The target was a DUF551 domain-containing protein from Pseudomonadota.

Target sequence: MRLKITNIRDQGDLDKERIVMKVESAGNVGEFLLIQSAHLNNAVTNDVYHTYWFPDKSVNVGDFVVLYTKVGKNSEKPFKDVKSHFFYWGKTKTIWDRDDCAAVLMHAPEWESFKTE

Starting nanobody (VHH) binder, numbered sequentially along the chain: EVQLVESGGGVVQPGGSLRLSCAASGFTLGEYIMYWYRQAAGIERELIASIGVKGTDEYVDSVKGRFTISRDNSENTMYLQMNSLRAEDTGLYYCAKEVPPDPDSSDDWLDWADVWGQGTLVTVSS

A model of the two together, with the target as the first chain:
């Protein structure tokens, strides 16, 4: 599956601030993490500020995946022959209205978990 | 950088034909719903045609049967074939690339395209 960040919109407006992604090949968006990392000297770093792991959801070529910063209920809206899929980070403050960070989209189709008793 | 460049406008007599082109750079045109808009003097922009990702085309009633939207993915270019032109078709023609809709609004988000070109002028002189 391929997913690409295309834009970040309305930075600083909590009601509208969002990151926009385009589906380039069909699959499960739950294989992806969206990460806000520090950006220094023209590069992202491994200093992670915020992480969103998408829930399992099937998406098709040409669909949009939109992640709002604010609280909201996940939904989808069809238009013509594609859909937009809406997700919500659940934050109470904007996070993209700064110049010392960048978005990182990680494709993680394999993962392990561990829990102590 | 994402860009759209319209061309193919000109002066034509009523009943004539023109073919407009919309050359895209910085993105793959076939991955997006694409639009043609027109704007006559003193009037708001009017959506006239759209082409979907799977190739489904749609038209407003005033141009149905006269205009045909198409694209050539190998040239990353969209076209508008305009036949049986009328004086009321005179205006500045723009192509545009889709944006995702507002999930909570009933507003016509089709008027909020991501990228616009400078437009190409079509004049149908009587």
């Amino acid at each position: 599956m391929r997913l690409k960040i295309t834009n970040i919109r309305d930075q600083g407006d909590l009601d509208k601030e969002r990151i926009v992604m385009k589906v380039e090949s069909a699959g499960n968006v739950g294989e992806f993490l969206l990460i806000q990392s520090a950006h220094l000297n023209n590069a992202v770093t491994n200093d992670v500020y915020h992480t969103y792991w998408f829930p399992d959801k099937s998406v098709n070529v040409g669909d949009f995946v939109v992640l709002y910063t604010k609280v909201g209920k996940n939904s989808e809206k069809p238009f013509k022959d594609v859909k937009s899929h809406f997700f919500y980070w659940g934050k109470t403050k904007t996070i993209w209205d700064r110049d010392d960070c960048a978005a990182v989209l990680m494709h993680a189709p394999e993962w392990e978990s561990f829990k102590t008793e | 950088e994402v860009q759209l460049v319209e061309s193919g406008g000109g002066v034509v007599q009523p009943g004539g034909s023109l073919r407009l082109s919309c050359a895209a750079s910085g993105f793959t045109l076939g991955e997006y719903i694409m639009y043609w808009y027109r704007q006559a003097a003193g009037i708001e922009r009017e959506l006239i045609a759209s082409i979907g990702v799977k190739g489904t085309d749609e038209y407003v009633d005033s141009v149905k049967g006269r205009f045909t939207i198409s694209r050539d993915n190998s040239e990353n270019t969209m076209y508008l074939q305009m036949n049986s032109l009328r004086a009321e078709d005179t205006g500045l023609y723009y192509c545009a690339k889709e944006v995702p809709p507002d999930p909570d609004s009933s507003d016509d988000w089709l008027d909020w395209a991501d990228v616009w070109g400078q437009g190409t002028l079509v004049t149908v002189s009587s």

All structures and binding outcomes were predicted, and none was measured.

## Mutant 1: E98K

In the binder's CDR3, Glu98 formed a salt bridge with target Lys22 and lay against target Phe64. Consider E98K, which was predicted to worsen binding greatly relative to the starting design. No reliable complex emerged, and the mutation was dropped. The reversed charge probably repelled Lys22.

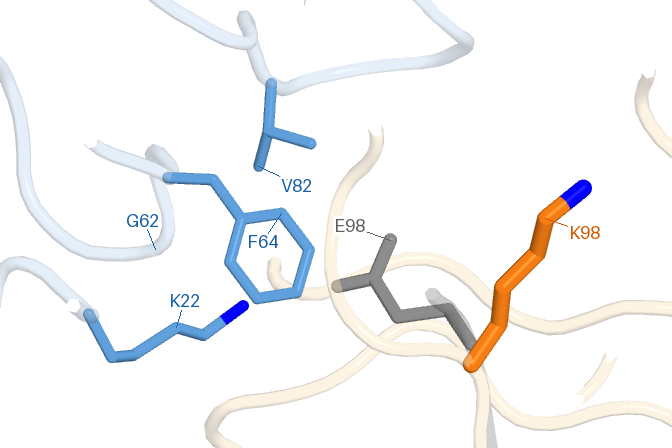
E98K overlaid on the earlier pose near target Lys22 and Phe64, with the old side chain gray, the new one orange and target residues blue. Only one of the repeated predictions is pictured each time, with dashes for its possible hydrogen bonds; some don't hold up in repeat predictions, and the text doesn't count them.

## Mutant 2: S105Y

Ser105 of CDR3 made a backbone hydrogen bond to target Lys77. The S105Y variant showed far poorer predicted binding than the starting design, which remained the current lead. It could not be placed confidently on the target, perhaps because tyrosine was too bulky for this part of the loop.

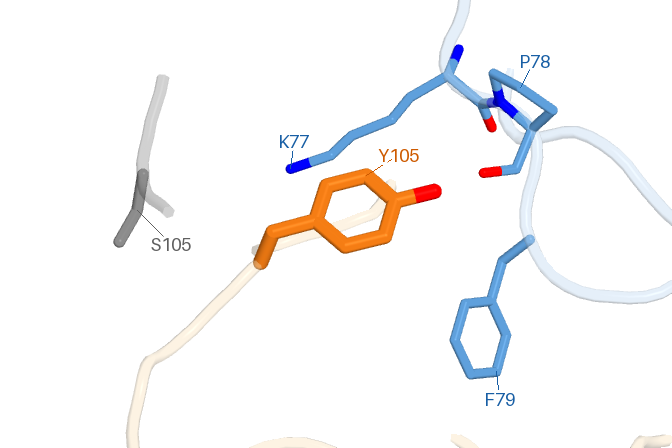
S105Y overlaid on the earlier pose, with target Lys77, Pro78 and Phe79.

## Mutant 3: D102Q

Asp102 of CDR3 also hydrogen-bonded to target Lys77 through its backbone. For D102Q, predicted binding was much lower, and the current lead was kept. The binding mode was uncertain. Glutamine offers the same backbone groups, so the aspartate's charge or its influence on loop shape may have mattered.

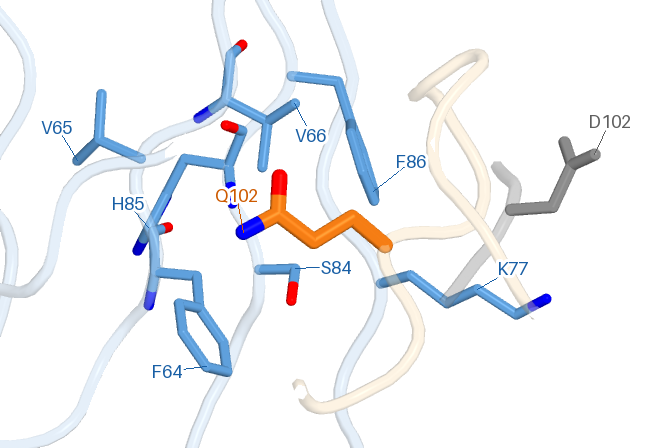
D102Q overlaid on the earlier pose, with target Lys77, Ser84 and Phe86.

## Mutant 4: P101L/D102Y

This pair replaced both binder Asp102 and the adjacent Pro101, which rested on target Lys77, Ser84 and Phe86. With P101L/D102Y, modelled binding weakened sharply, and neither mutation was retained. There was no dependable pose to inspect. Losing a rigid proline and enlarging both side chains may have distorted CDR3, but the two effects could not be separated.

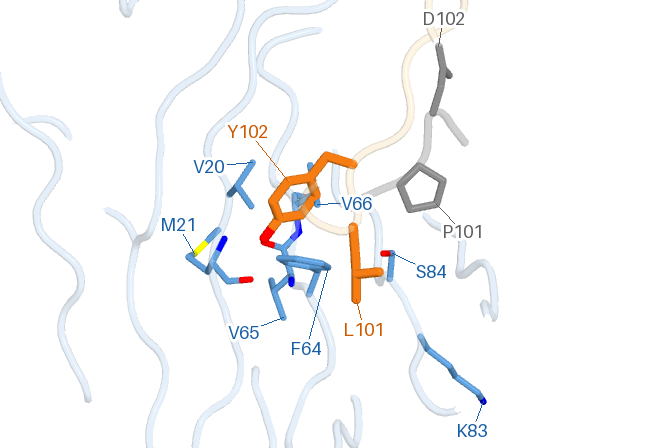
P101L/D102Y overlaid on the earlier pose, with target Val20, Phe64, Val66 and Ser84.

## Mutant 5: D104N

Asp104 of CDR3 only grazed target Lys70. In short, D104N was predicted to bind far worse, leaving the starting design as the current lead. No trustworthy complex was obtained, and so marginal a contact did not explain the loss. Because asparagine keeps the size of aspartate, the missing negative charge was a plausible cause.

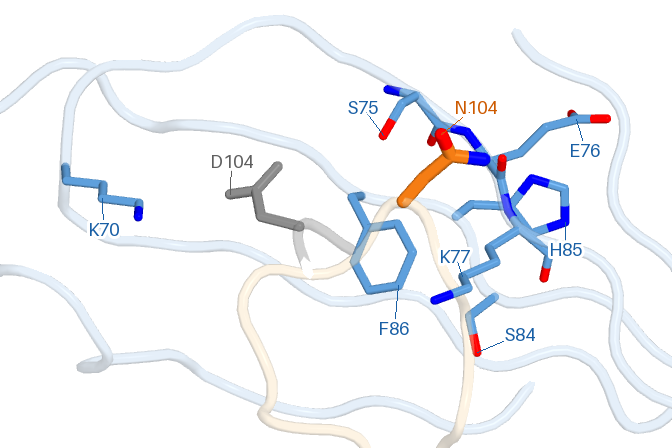
D104N overlaid on the earlier pose, with target Lys70 and Lys77.

## Mutant 6: E31L

Glu31 of CDR1 made a backbone hydrogen bond to target Lys22, but its carboxylate sat near that of target Glu24. Consider E31L, which was predicted to improve binding greatly. Leucine preserved the backbone bond and packed against both Lys22 and Glu24. It probably relieved charge repulsion while covering the aliphatic portions of those side chains. This mutant became the current lead.

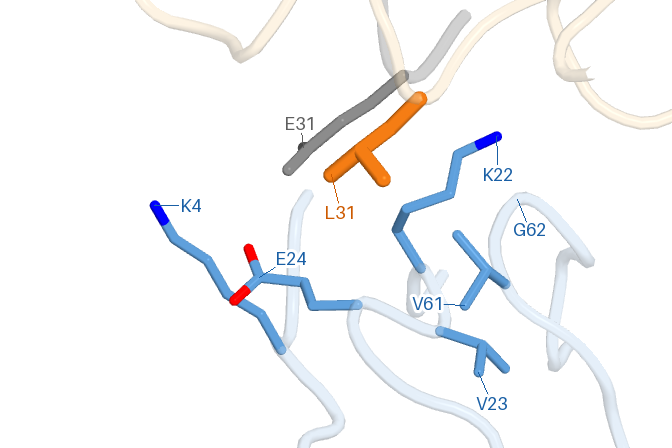
E31L beside target Lys22 and Glu24.

## Mutant 7: W112F

Trp112 of CDR3 had no consistent contact with the target. The W112F variant showed essentially unchanged predicted binding and was not carried forward. Phenylalanine settled against target Phe79, but this aromatic contact apparently brought no net benefit.

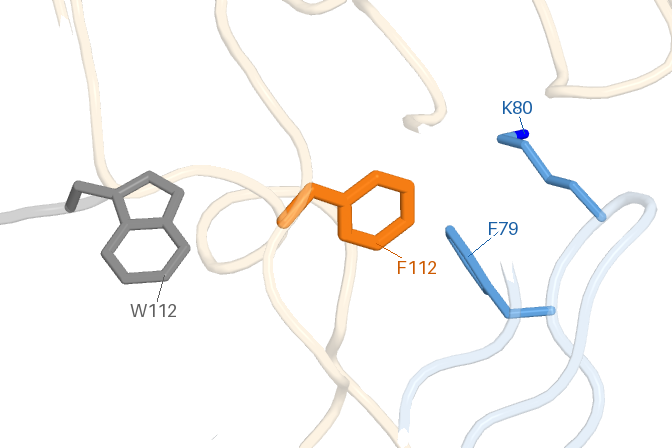
W112F near target Phe79 and Lys80, with the old binder overlaid on the new pose.

## Mutant 8: G52T

Gly52 of CDR2 made only glancing contact with target Asp81. For G52T, computed binding was about steady, and the current lead stood. Threonine packed against target Lys80 and Asp81 and hydrogen-bonded to the latter, while binder Ile33 lost its contact with target Val82. The gain and the loss may have cancelled.

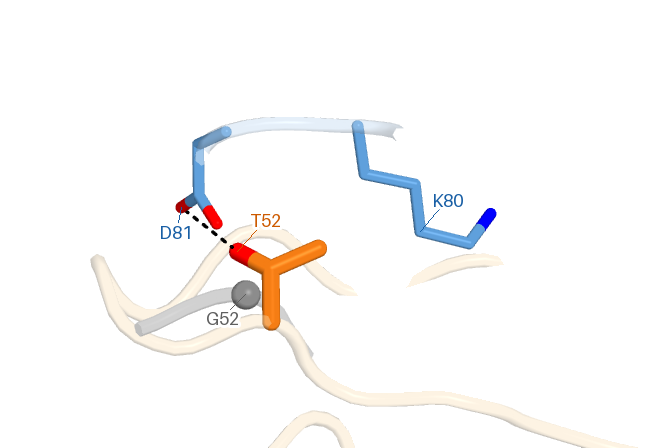
G52T beside target Lys80 and Asp81.

## Mutant 9: V53N/P103M

Val53 of CDR2 lay against target Gly62 and Val82 and made a backbone hydrogen bond to Asp81. Pro103 of CDR3 rested on target Tyr68 and Phe86. With V53N/P103M, predicted binding weakened, and the pair was discarded.

Asn53 merely brushed the surrounding target residues, and Met103 contacted target Lys16 and Arg18 instead of the aromatic pair. Binder Pro101 gained contacts, but binder Leu31 and Ile33 lost packing, and Glu98 lost its salt bridge. Either mutation could have unsettled the interface by removing a well-fitted nonpolar side chain.

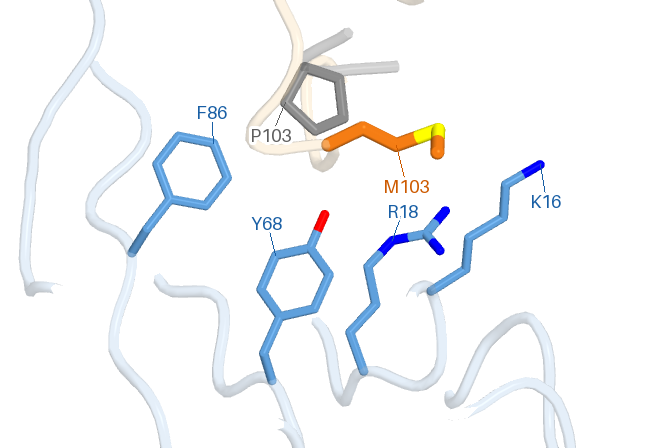
P103M among target Lys16, Arg18, Tyr68 and Phe86, with the old binder overlaid on the new pose.

## Mutant 10: V99A

Val99 of CDR3 scarcely reached target Phe64. In brief, V99A was predicted to bind better, and it joined E31L in the current lead. Alanine's contact with Phe64 was also marginal, and the differences lay elsewhere. Binder Val53, Thr56 and Pro101 gained packing against target Val61, Asp81 and Phe64, respectively. Meanwhile, binder Pro100 lost its packing against Phe64, and Pro101 and Asp102 lost their contacts with target Lys77. The smaller side chain may have let the loops settle more favorably.

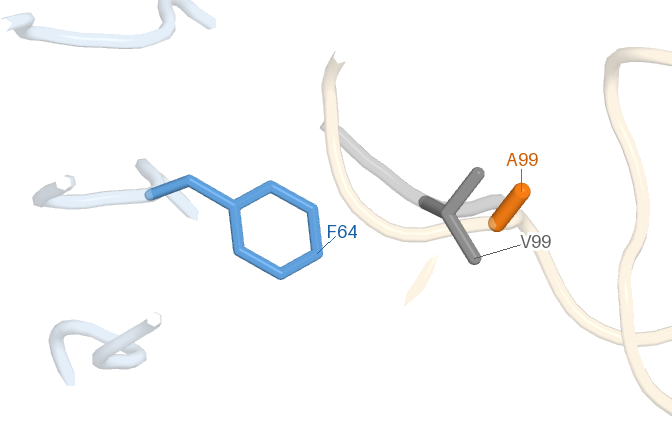
V99A beside target Phe64.

## Mutant 11: E98Q

Binder Glu98 still paired with target Lys22 and touched Phe64. Consider E98Q, which left predicted binding about the same and was not adopted. Glutamine kept the Phe64 contact without the salt bridge. This suggested that the ion pair contributed little, and that E98K had suffered mainly from introducing a positive charge.

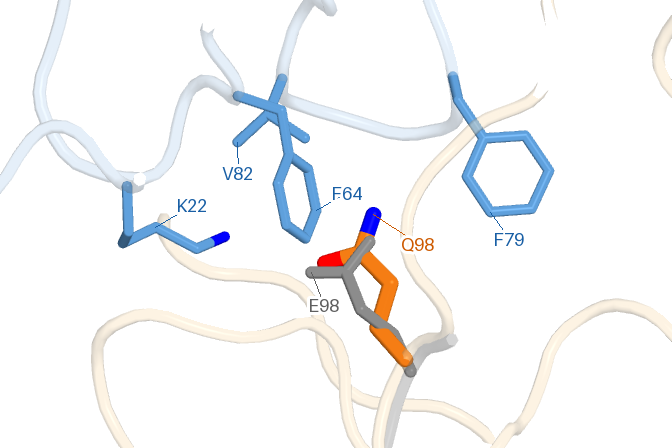
E98Q beside target Lys22 and Phe64.

## Mutant 12: Y35V/E58M

Tyr35 of CDR1 lightly touched target Phe79 and Lys80, and Glu58 of CDR2 formed a salt bridge with that lysine. The Y35V/E58M variant showed poorer predicted binding and was set aside. Val35 had no persistent target contact, and Met58 only skimmed Lys80. Although CDR3 gained contacts, binder Thr56 lost its hydrogen bond and packing with target Asp81, and binder Leu31 no longer packed against target Lys22. The missing salt bridge was a plausible cause, but so was removal of the tyrosine ring.

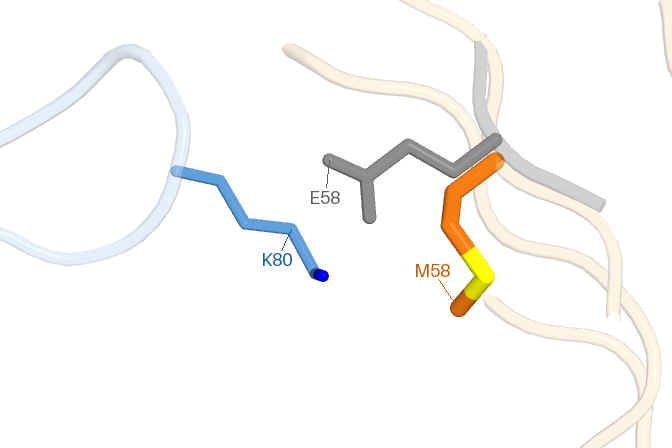
E58M beside target Lys80.

## Mutant 13: P101Q

In the current lead, Pro101 sat against target Phe64, Val66, Ser84 and Phe86. For P101Q, expected binding was far lower, so proline was kept. The mutant had no well-defined placement on the target. A flexible, polar glutamine probably suited this largely hydrophobic patch poorly. Since the leucine-containing double mutant also fared badly, proline's shape and rigidity may have mattered too.

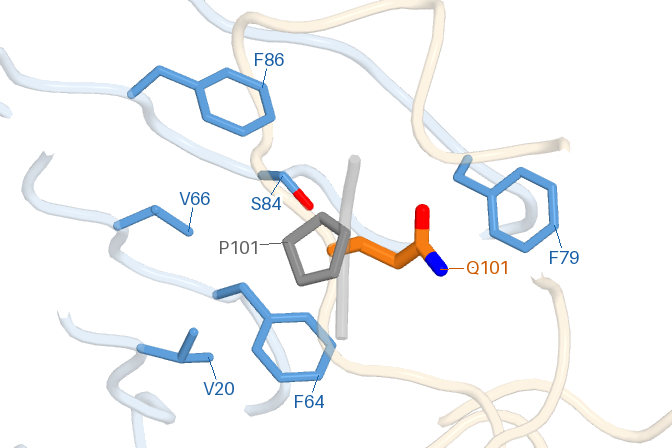
P101Q overlaid on the earlier pose, with target Phe64, Val66, Ser84 and Phe86.

## Mutant 14: K54H

Lys54 of CDR2 lay against target Asp81 and shared hydrogen bonds with it that involved the backbone of each residue. With K54H, predicted binding held roughly steady, and the current lead was unchanged. Histidine retained the packing and its own backbone bond to Asp81, and also touched target Val61 and hydrogen-bonded to its backbone. Binder Gly55 added a backbone bond to Asp81. The two arrangements appeared to be of similar value.

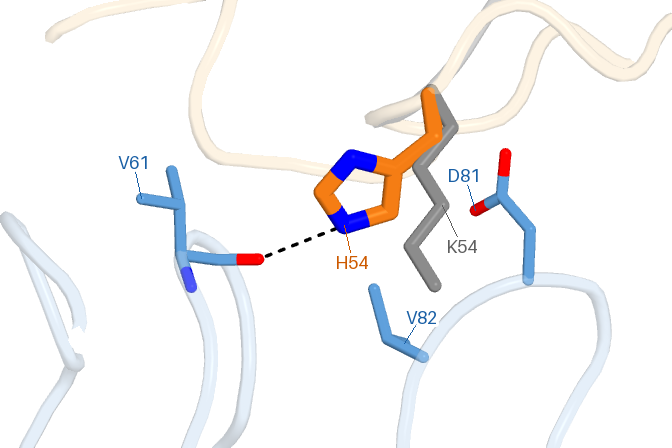
K54H beside target Val61, Asp81 and Val82.

## Mutant 15: S105D

Binder Ser105 formed a hydrogen bond with target Lys77. In short, S105D brought no clear change in predicted binding and was not retained. Aspartate packed against Lys77 and formed a salt bridge with it. The cost of desolvating the charges may have offset their attraction.

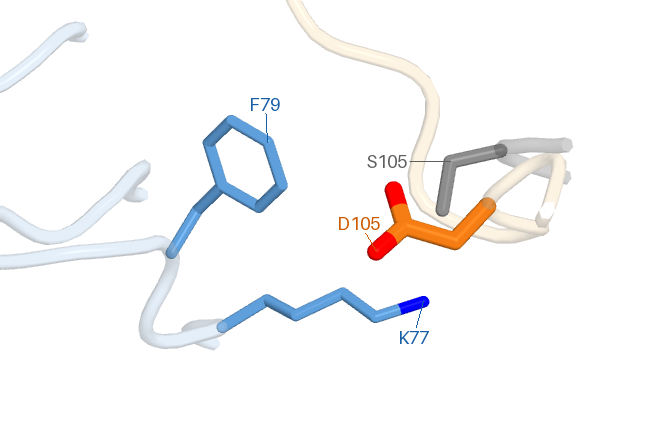
S105D beside target Lys77 and Phe79.

## Mutant 16: S105T/W109P

This CDR3 pair replaced Ser105, hydrogen-bonded to target Lys77, and Trp109, which had touched target Phe79 in the starting design but had no stable target contact in the current lead. Consider S105T/W109P, which was predicted to improve binding and was carried forward. Thr105 kept the hydrogen bond and added packing against Phe79, whereas Pro109 made no consistent target contact. The extra methyl group may have improved the fit, or proline may have stiffened the loop, but neither mutation was tested alone.

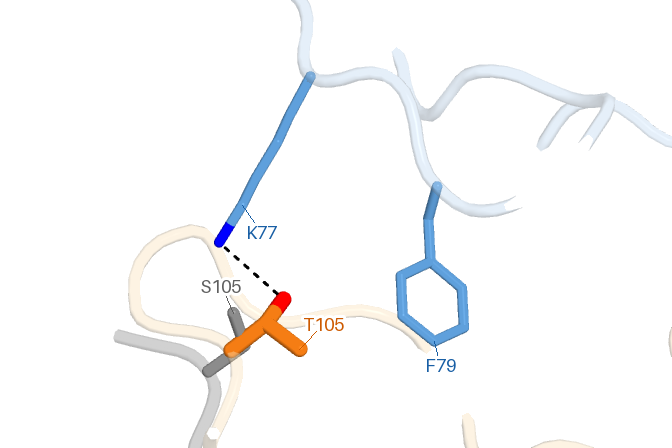
S105T beside target Lys77 and Phe79.

## Final design and target preferences

The best design overall carried E31L/V99A/S105T/W109P. Its complex was modelled with confidence, and its predicted binding was far better than that of the starting design.

Final sequence: EVQLVESGGGVVQPGGSLRLSCAASGFTLGLYIMYWYRQAAGIERELIASIGVKGTDEYVDSVKGRFTISRDNSENTMYLQMNSLRAEDTGLYYCAKEAPPDPDTSDDPLDWADVWGQGTLVTVSS

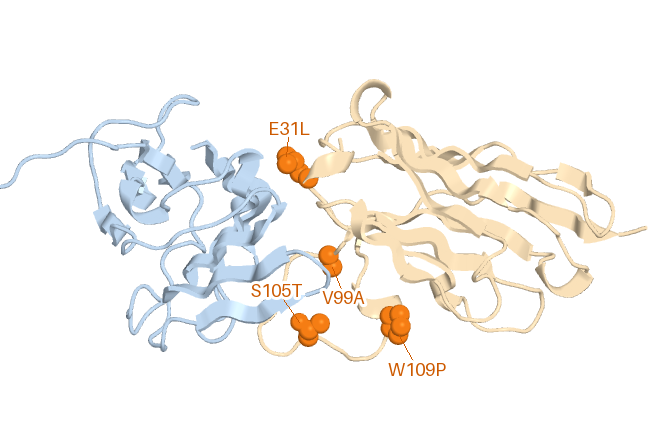
The whole final complex, with the target pale blue, the binder pale orange and side chains that differ from the start as orange spheres.

The predictions favored compact, rigid CDR3 residues over the hydrophobic face of the target's strands. Binder Pro101 covered target Phe64, Val66, Ser84 and Phe86, flanked by Pro100 on target Arg9 and Val20 and by Pro103 on target Tyr68 and Phe86. Alanine was preferred to valine at binder position 99. Position 105 accepted small polar side chains next to target Lys77, with threonine favored in combination with Pro109.

In CDR1, the models preferred leucine to an acid at position 31, beside target Glu24, while Tyr32 and Ile33 supplied further packing. In CDR2, nonpolar Val53 met target Val61, Gly62 and Val82, the backbones of residues 53, 54 and 56 engaged target Asp81, and acidic Glu58 paired with target Lys80.

The predictions disfavored a positive charge at binder position 98, a bulky aromatic at 105, replacement of Pro101, and neutral amides in place of Asp102 or Asp104. V53N/P103M and Y35V/E58M were unfavorable as pairs. New polar contacts at positions 52, 54 and 105 did not by themselves improve predicted binding, and the largest computed gain came from replacing a like-charge encounter with nonpolar packing.